The starting design was an 84-residue helical minibinder that laid its second and third helices against a bacterial stress-response A/B barrel domain-containing protein. All structures and binding effects described here were computed, and none was measured.

Target sequence: MQPVIRHIVLIKFRPELGPDEIAARLDAVVALKDRIDGIVAITTGANNSPERLEKGFRHGFVVDFADSAARDAYLPHPAHVDVGKSLVEAADGGLDGILVFDYEI

Starting binder sequence: GLSPEEIAEEAISILEGLVGSDLSNNEFMLTIWDLGDIVRERLEEIKRREGPEAVSEKDIFRILSEFYKRARKLFAQKVEYNAQ

Modelled complex:
Amino acid sequence: MQPVIRHIVLIKFRPELGPDEIAARLDAVVALKDRIDGIVAITTGANNSPERLEKGFRHGFVVDFADSAARDAYLPHPAHVDVGKSLVEAADGGLDGILVFDYEI
Amino acid sequence: GLSPEEIAEEAISILEGLVGSDLSNNEFMLTIWDLGDIVRERLEEIKRREGPEAVSEKDIFRILSEFYKRARKLFAQKVEYNAQ
Repeated sequence: MQPVIRHIVLIKFRPELGPDEIAARLDAVVALKDRIDGIVAITTGANNSPERLEKGFRHGFVVDFADSAARDAYLPHPAHVDVGKSLVEAADGGLDGILVFDYEI
Repeated sequence: GLSPEEIAEEAISILEGLVGSDLSNNEFMLTIWDLGDIVRERLEEIKRREGPEAVSEKDIFRILSEFYKRARKLFAQKVEYNAQ
């Protein structure tokens, strides 16, 4: 039995983007669950931690994959690539505004 | 002309040549996307002109997915190159 993969993405959006523009980008991530096999769950949200340790990364999402093979198929999937373009365009400094962390659960 | 698979292979060969270049990680990623868009458009044109028996929508998905899979490996090499 292979472990679930938790894929965490934190985003520092460009400061000129409004809430609706941010929501549209995160909604497109959520929609991937219905378009790509092997996704167990997707959650998104804005930082609400009072600790002020987010370092400008005020939004994020988490994708749980059934196994590493599902994650590995998701990353190059053209639907995911299209959503990824939109996220990187919206990120402050492009890839510098995106932090990715994967681990087994 | 090039076969559908040769179109994607040509794009990969361009990326391979750029790993050792002075492109930033952001610029390399943009190049991957530009090349992916070109590959997609060329395959869609074959489908439009010659029909789905020549290149199906499923073929386009398969070829693009494989292109992005290989491009991701090249991006990791580019990140390592730039970190040196």

From helix 2 of the binder, N26 hydrogen-bonded to a target loop at G93 and L95, W33 lay against target K85 and V88, and D37 formed a salt bridge with that same lysine. From helix 3, F61 met target H77 and P78, Y68 covered target P76 and V81, and K69 also touched P76. Binder R72 engaged target L75, and binder F75 rested on target L95.

The first design combined N26->I and R72->K. The asparagine had bonded to the backbone of target G93 and L95, and the arginine to that of target L75. The predicted effect on binding, judged against the start, was a large reduction, and both substitutions were discarded. No reliable bound arrangement emerged. Isoleucine has no hydrogen-bonding group in its side chain and lysine has less reach than arginine, so either could have been responsible.

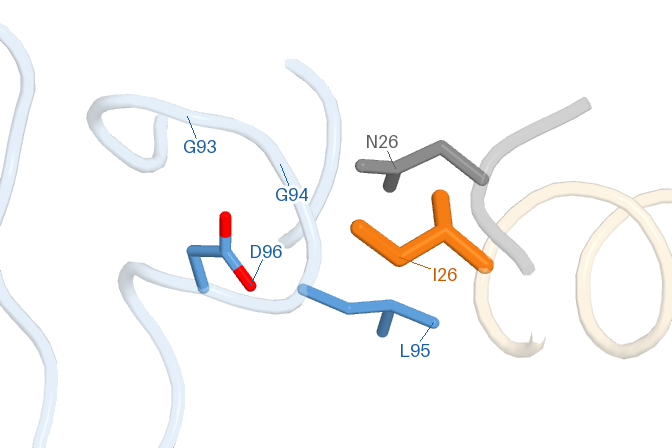
N26->I near target G93, G94, L95 and D96, with the old side chain gray, the new one orange and target residues blue. In every panel, a dashed line is a polar contact in that particular model; the text follows the consensus of the predictions, so the two can differ.

The next design carried W33->F, replacing the indole that lay on target K85 and V88. Once this substitution was introduced, the modelled interaction strengthened, making this the best design so far. F33 kept both contacts and added target V81. The smaller ring probably fitted more closely among the two valines and the hydrocarbon stem of the lysine.

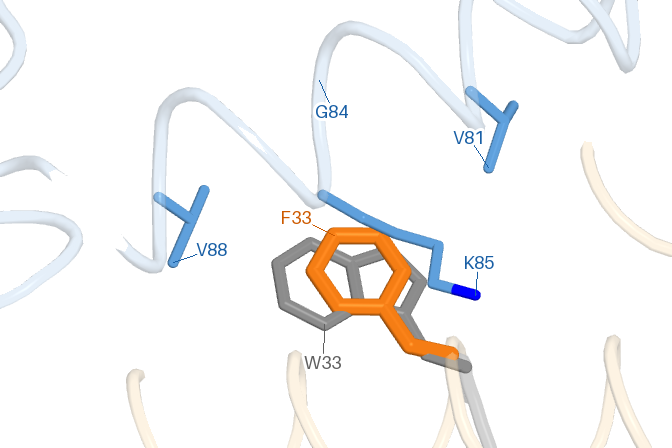
W33->F beside target V81, G84, K85 and V88.

On that background, F61->Y and K69->I altered residues that touched target P78 and P76, respectively. The model estimated that the pair diminished binding, and it was dropped. Y61 reached target H77 as well as P78, while I69 stayed on P76. These contacts did not explain the loss.

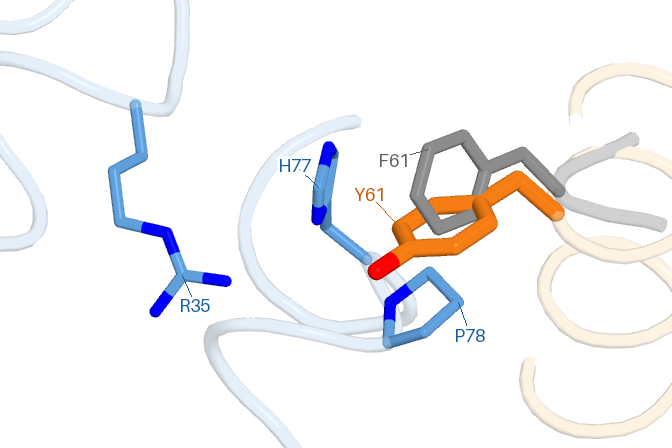
F61->Y with target R35, H77 and P78.

F33->D and Y68->L together replaced two rings, one on target V81, K85 and V88 and the other on target P76 and V81. Their computed effect, relative to the best design so far, was a steep reduction, and neither was kept. The binder could not be placed with confidence. A carboxylate is costly to bury against valines, and leucine offers less surface than tyrosine, but the two costs could not be separated.

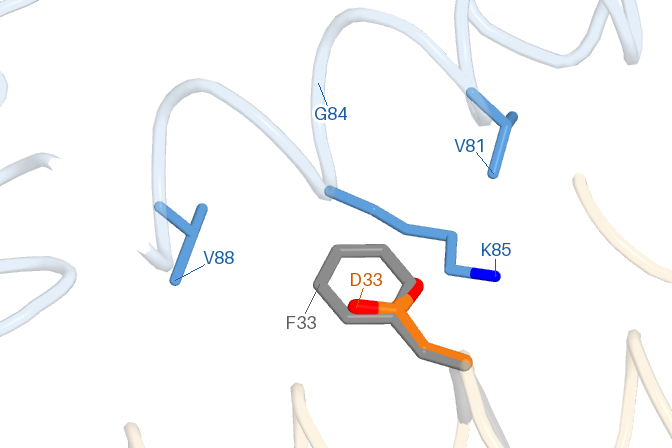
F33->D, overlaid on the earlier design's pose, near target V81, K85 and V88.

Another design paired D37->E, at the salt bridge to target K85, with F61->Y, over target P78. With both in place, the predicted interaction weakened, so D37 and F61 stayed. Y61 again touched target H77 and P78, whereas E37 lost the salt bridge and lay close to target D82. An extra methylene may have exchanged attraction for repulsion, although the tyrosine could also have contributed.

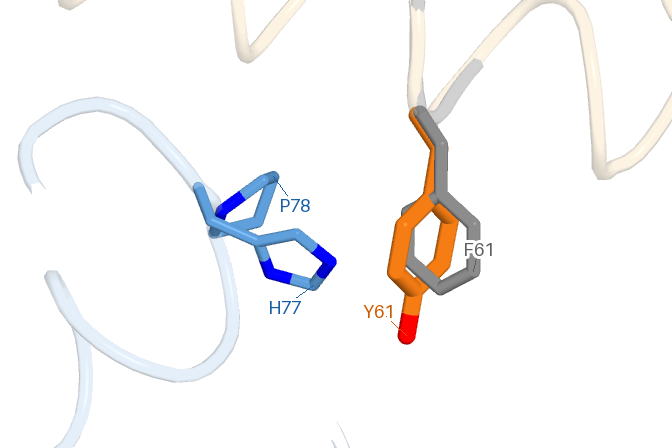
F61->Y beside target H77 and P78.

M29->F and F61->V changed a methionine lying on target L95 and the ring on target P78. By the model's estimate they lowered binding, and they were set aside. F29 touched target V88 in addition to L95, while V61 met target H77 instead of P78. Leaving the proline may have cost more than the new ring supplied, though neither change was tested alone.

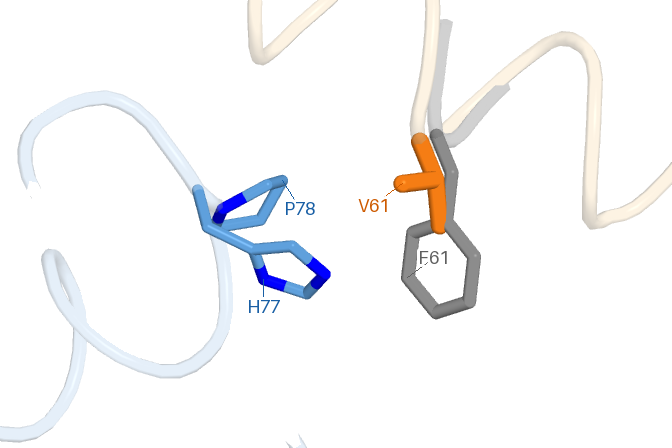
F61->V beside target H77 and P78.

Two valines came next, S65->V and K69->V. The serine had only grazed target P76, H77 and P78, and the lysine had leaned on P76. The predicted effect on binding was roughly neutral, and the best design so far stood. Both valines contacted target P76, but binder N26 lost its hydrogen bond to target G93 and its packing against L95. A local gain may have been offset by that loss elsewhere.

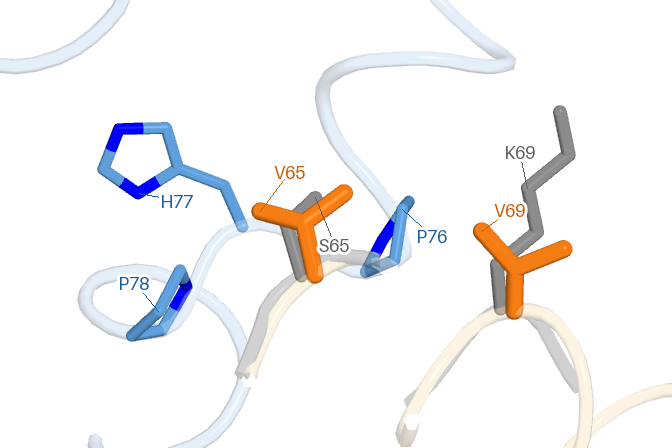
S65->V and K69->V near target P76, H77 and P78.

M29->F, at the contact with target L95, was then combined with Y68->R, at the contact with target P76 and V81. Once they were introduced, the modelled interaction weakened sharply, and the design was abandoned. It had no dependable bound position. Putting a charged group where a ring had covered proline and valine was a plausible cause, without excluding a part for F29.

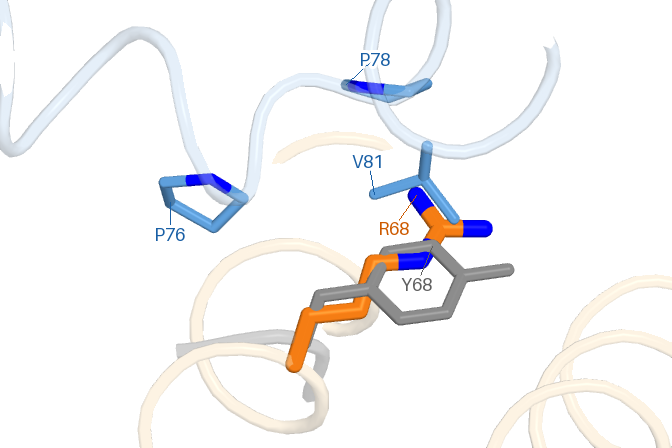
Y68->R with target P76, P78 and V81.

F33->S and S65->M changed the ring on target V81, K85 and V88 and the serine at the fringe of target P76 to P78. The model estimated that they greatly diminished binding, and neither was carried forward. The geometry of the complex was uncertain. Serine would presumably have left the valines uncovered, and methionine might have crowded the space at binder position 65.

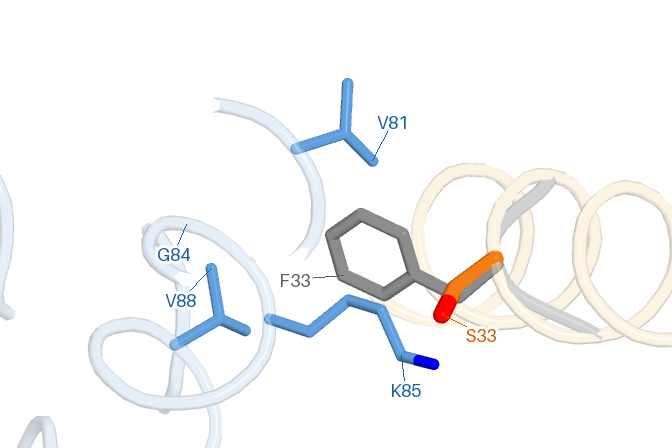
F33->S, superimposed on the earlier design's pose, near target V81, K85 and V88.

F61->E and S65->T replaced the ring on target P78 and the same lightly engaged serine. Their predicted effect, judged against the best design so far, was an improvement, and both joined F33. E61 still lay on target P78, T65 made steady contact with P76, and binder Y68 extended onto P78. Threonine's added methyl group may have filled a small gap, while glutamate could offer its methylenes to the proline and its charge to water. The share due to each was unresolved.

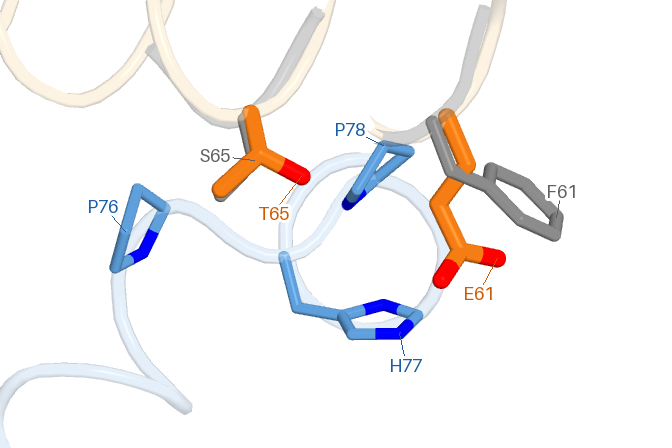
S65->T and F61->E near target P76, H77 and P78.

In that new setting, N25->L changed a residue that scarcely reached target L95, and F33->E changed the ring on target V81, K85 and V88. With the pair introduced, the computed interaction became far weaker, and both were rejected. No trustworthy placement was found. Like aspartate and serine before it, glutamate probably suited this nonpolar patch poorly, although each had been accompanied by a second substitution.

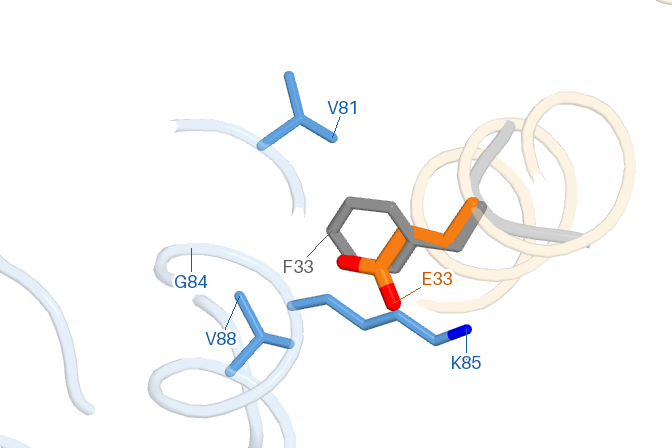
F33->E, laid onto the earlier design's pose, near target V81, K85 and V88.

Y68->L was next made alone, where the tyrosine now spanned target P76, P78 and V81. The model estimated a large loss of binding, so Y68 was retained. Leucine touched the same three residues, and the identity of its neighbours therefore did not explain the result. A broad aromatic face can stack against proline rings in a way that a branched aliphatic group cannot, which may have been the difference.

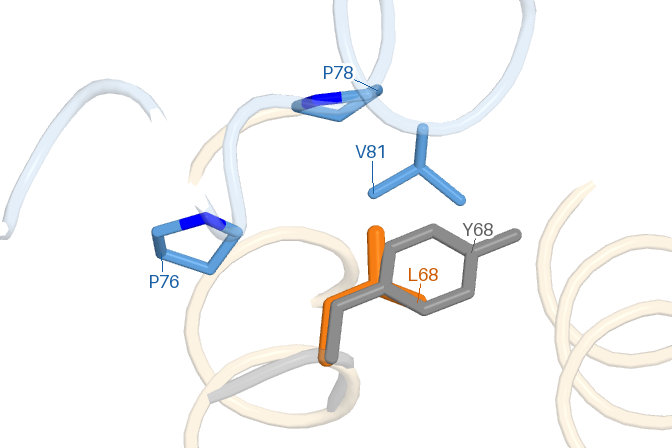
Y68->L among target P76, P78 and V81.

G1->S altered the binder's first residue, which had no lasting contact with the target, and R40->K altered an arginine salt-bridged to target D82. The computed effect on binding was about neutral, and neither was adopted. S1 remained unengaged, and K40 held no steady contact. The bridge to target D82 apparently contributed little, as is common for ion pairs exposed to water.

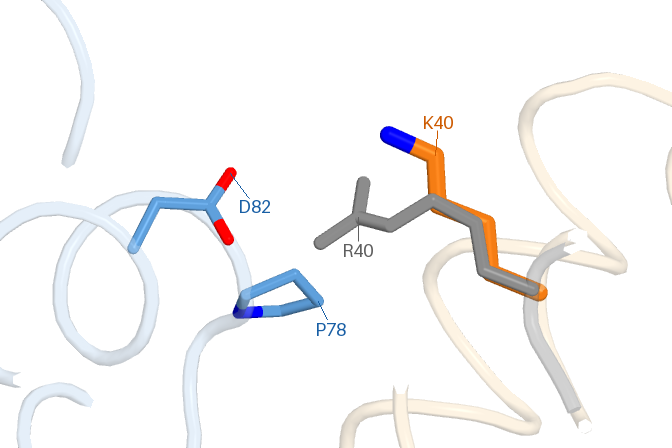
R40->K with target P78 and D82.

E61->Q removed the charge from the side chain on target P78 while nearly preserving its shape. Once it was introduced, the predicted interaction weakened, and E61 stayed. Glutamine only brushed target H77 and P78. The carboxylate thus seemed to help hold this side chain in place, although no salt bridge was seen that would account for it.

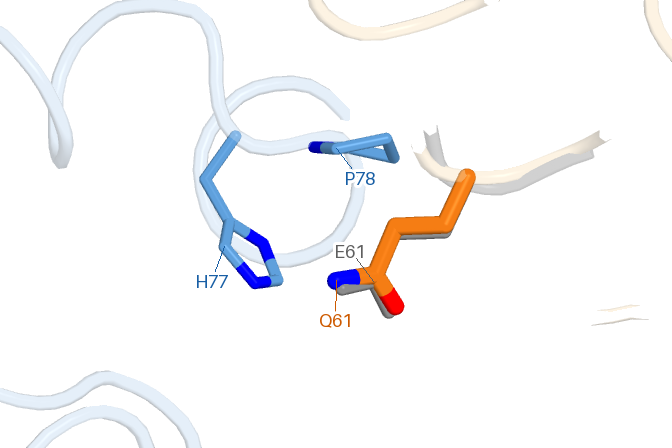
E61->Q beside target H77 and P78.

R72->F and K78->Q were made together in binder helix 3. The arginine by now lay against target L75 without its original hydrogen bond, and the lysine had no regular partner on the target. The model estimated that the pair boosted binding, and this became the best design so far. F72 touched target L75, P76 and V81, while binder Q78 remained free and binder Y68 gave up target P78. Wider nonpolar contact by the new ring was the likely reason, though it was not tested apart from Q78.

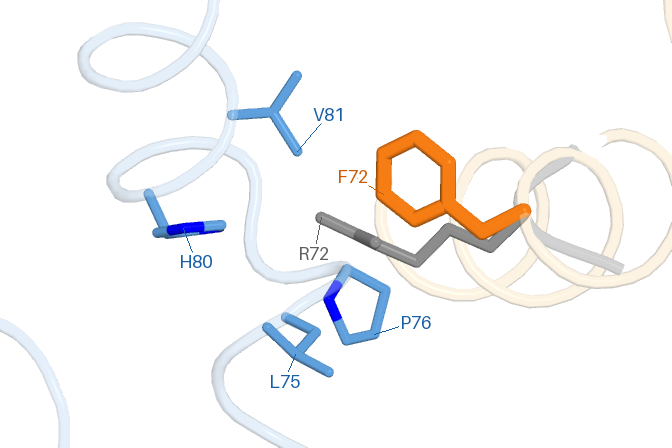
R72->F near target L75, P76, H80 and V81.

N26->H then replaced the asparagine that bonded to the backbone of target G93 and L95 and rested against L95. Its predicted effect was essentially neutral, and N26 was kept. Histidine preserved the hydrogen bond to target L95 and lay against G94, but lost the bond to G93. A different polar side chain could apparently serve this loop about equally well.

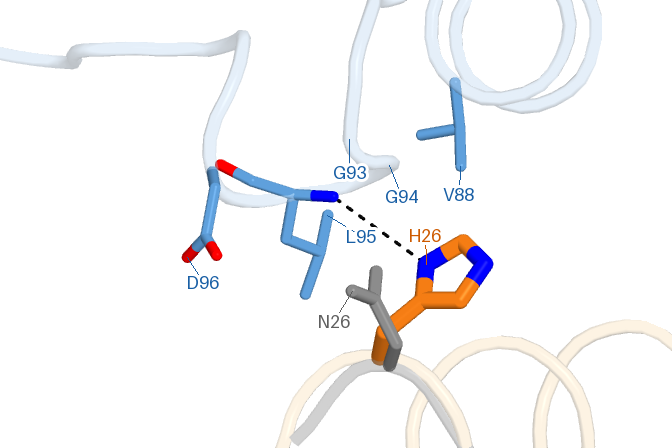
N26->H near target V88, G93, G94, L95 and D96.

G1->S returned alongside N25->D, changing the unengaged terminus and an asparagine that just skimmed target L95. With both introduced, the modelled interaction persisted almost unaltered, and neither was taken up. S1 found no partner, and D25 touched target L95 as lightly as before. Position 25 was probably exposed enough to tolerate a charge.

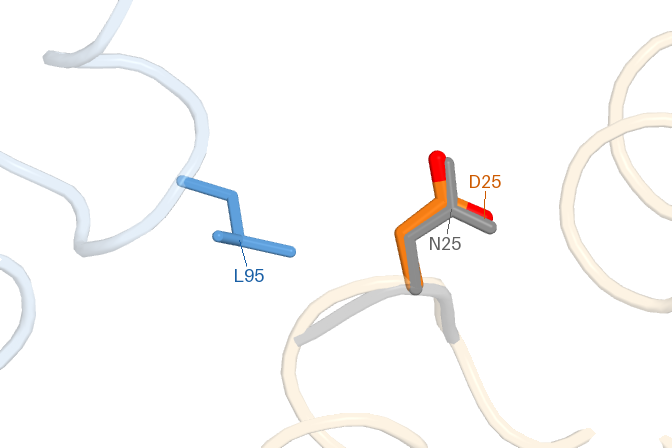
N25->D beside target L95.

K69->M exchanged the lysine on target P76 for an uncharged chain of similar length. The model estimated no appreciable change in binding, so K69 remained. Methionine made the same contact, suggesting that the proline was met by the hydrocarbon part of lysine and that the charge mattered little.

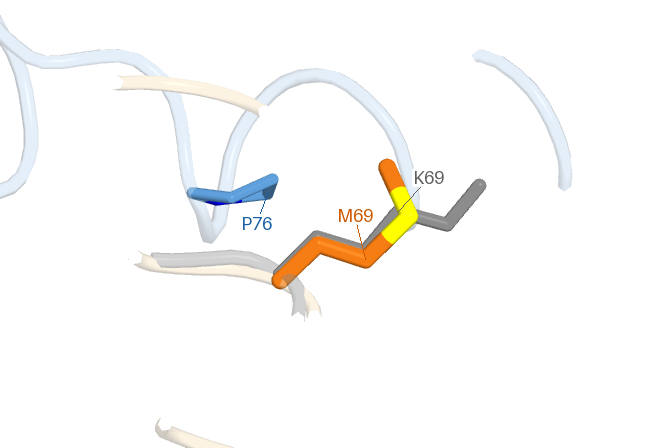
K69->M beside target P76.

G17->R placed a long, charged side chain in binder helix 1, where glycine had made no sustained contact with the target. The computed effect, judged against the best design so far, was close to neutral, and the glycine stayed. Arginine also found no partner, presumably because the position lay too far from the interface.

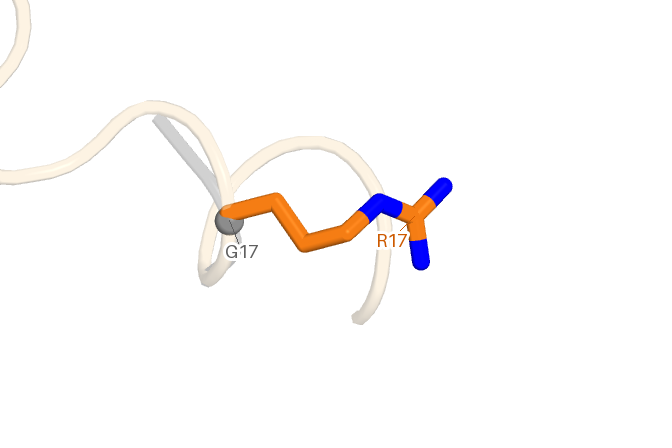
G17->R, with no target residue near enough to be drawn.

The best design overall carried W33->F, F61->E, S65->T, R72->F and K78->Q. It was predicted to bind far better than the start, and its interface was modelled with confidence.

Final binder sequence: GLSPEEIAEEAISILEGLVGSDLSNNEFMLTIFDLGDIVRERLEEIKRREGPEAVSEKDIERILTEFYKRAFKLFAQQVEYNAQ

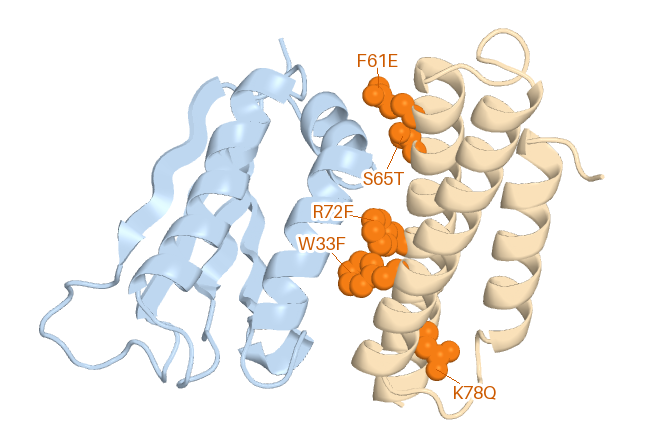
The whole final complex, with the target pale blue, the binder pale orange and side chains that differ from the start as orange spheres.

Taken together, the predictions favored a binder that covered the target's nonpolar surface with aromatic rings. Binder F33, Y68 and F72 converged on target V81, with F33 extending to target K85 and V88 and the other two to target P76. Single substitutions supported phenylalanine over tryptophan at position 33, and tyrosine strongly over leucine at 68. Support for F72, and for the compact T65 on target P76, came only from paired changes. At binder position 61, over target P78, glutamate was preferred to glutamine.

Around this core, the favored design offered the target's G93 to L95 backbone a hydrogen-bonding side chain at position 26, where asparagine and histidine both served. It also kept binder M29 and F75 against target L95, and the short acid D37 opposite target K85. Binder positions 1, 17, 25, 40 and 69 tolerated some change. The substitutions to avoid, on these predictions, were those that removed the ring at 68 or put a small polar or acidic residue at 33. Less certainly, since they were seen only in pairs, the predictions also disfavored isoleucine at 26, tyrosine or valine at 61, and a longer acid at 37 that approached target D82.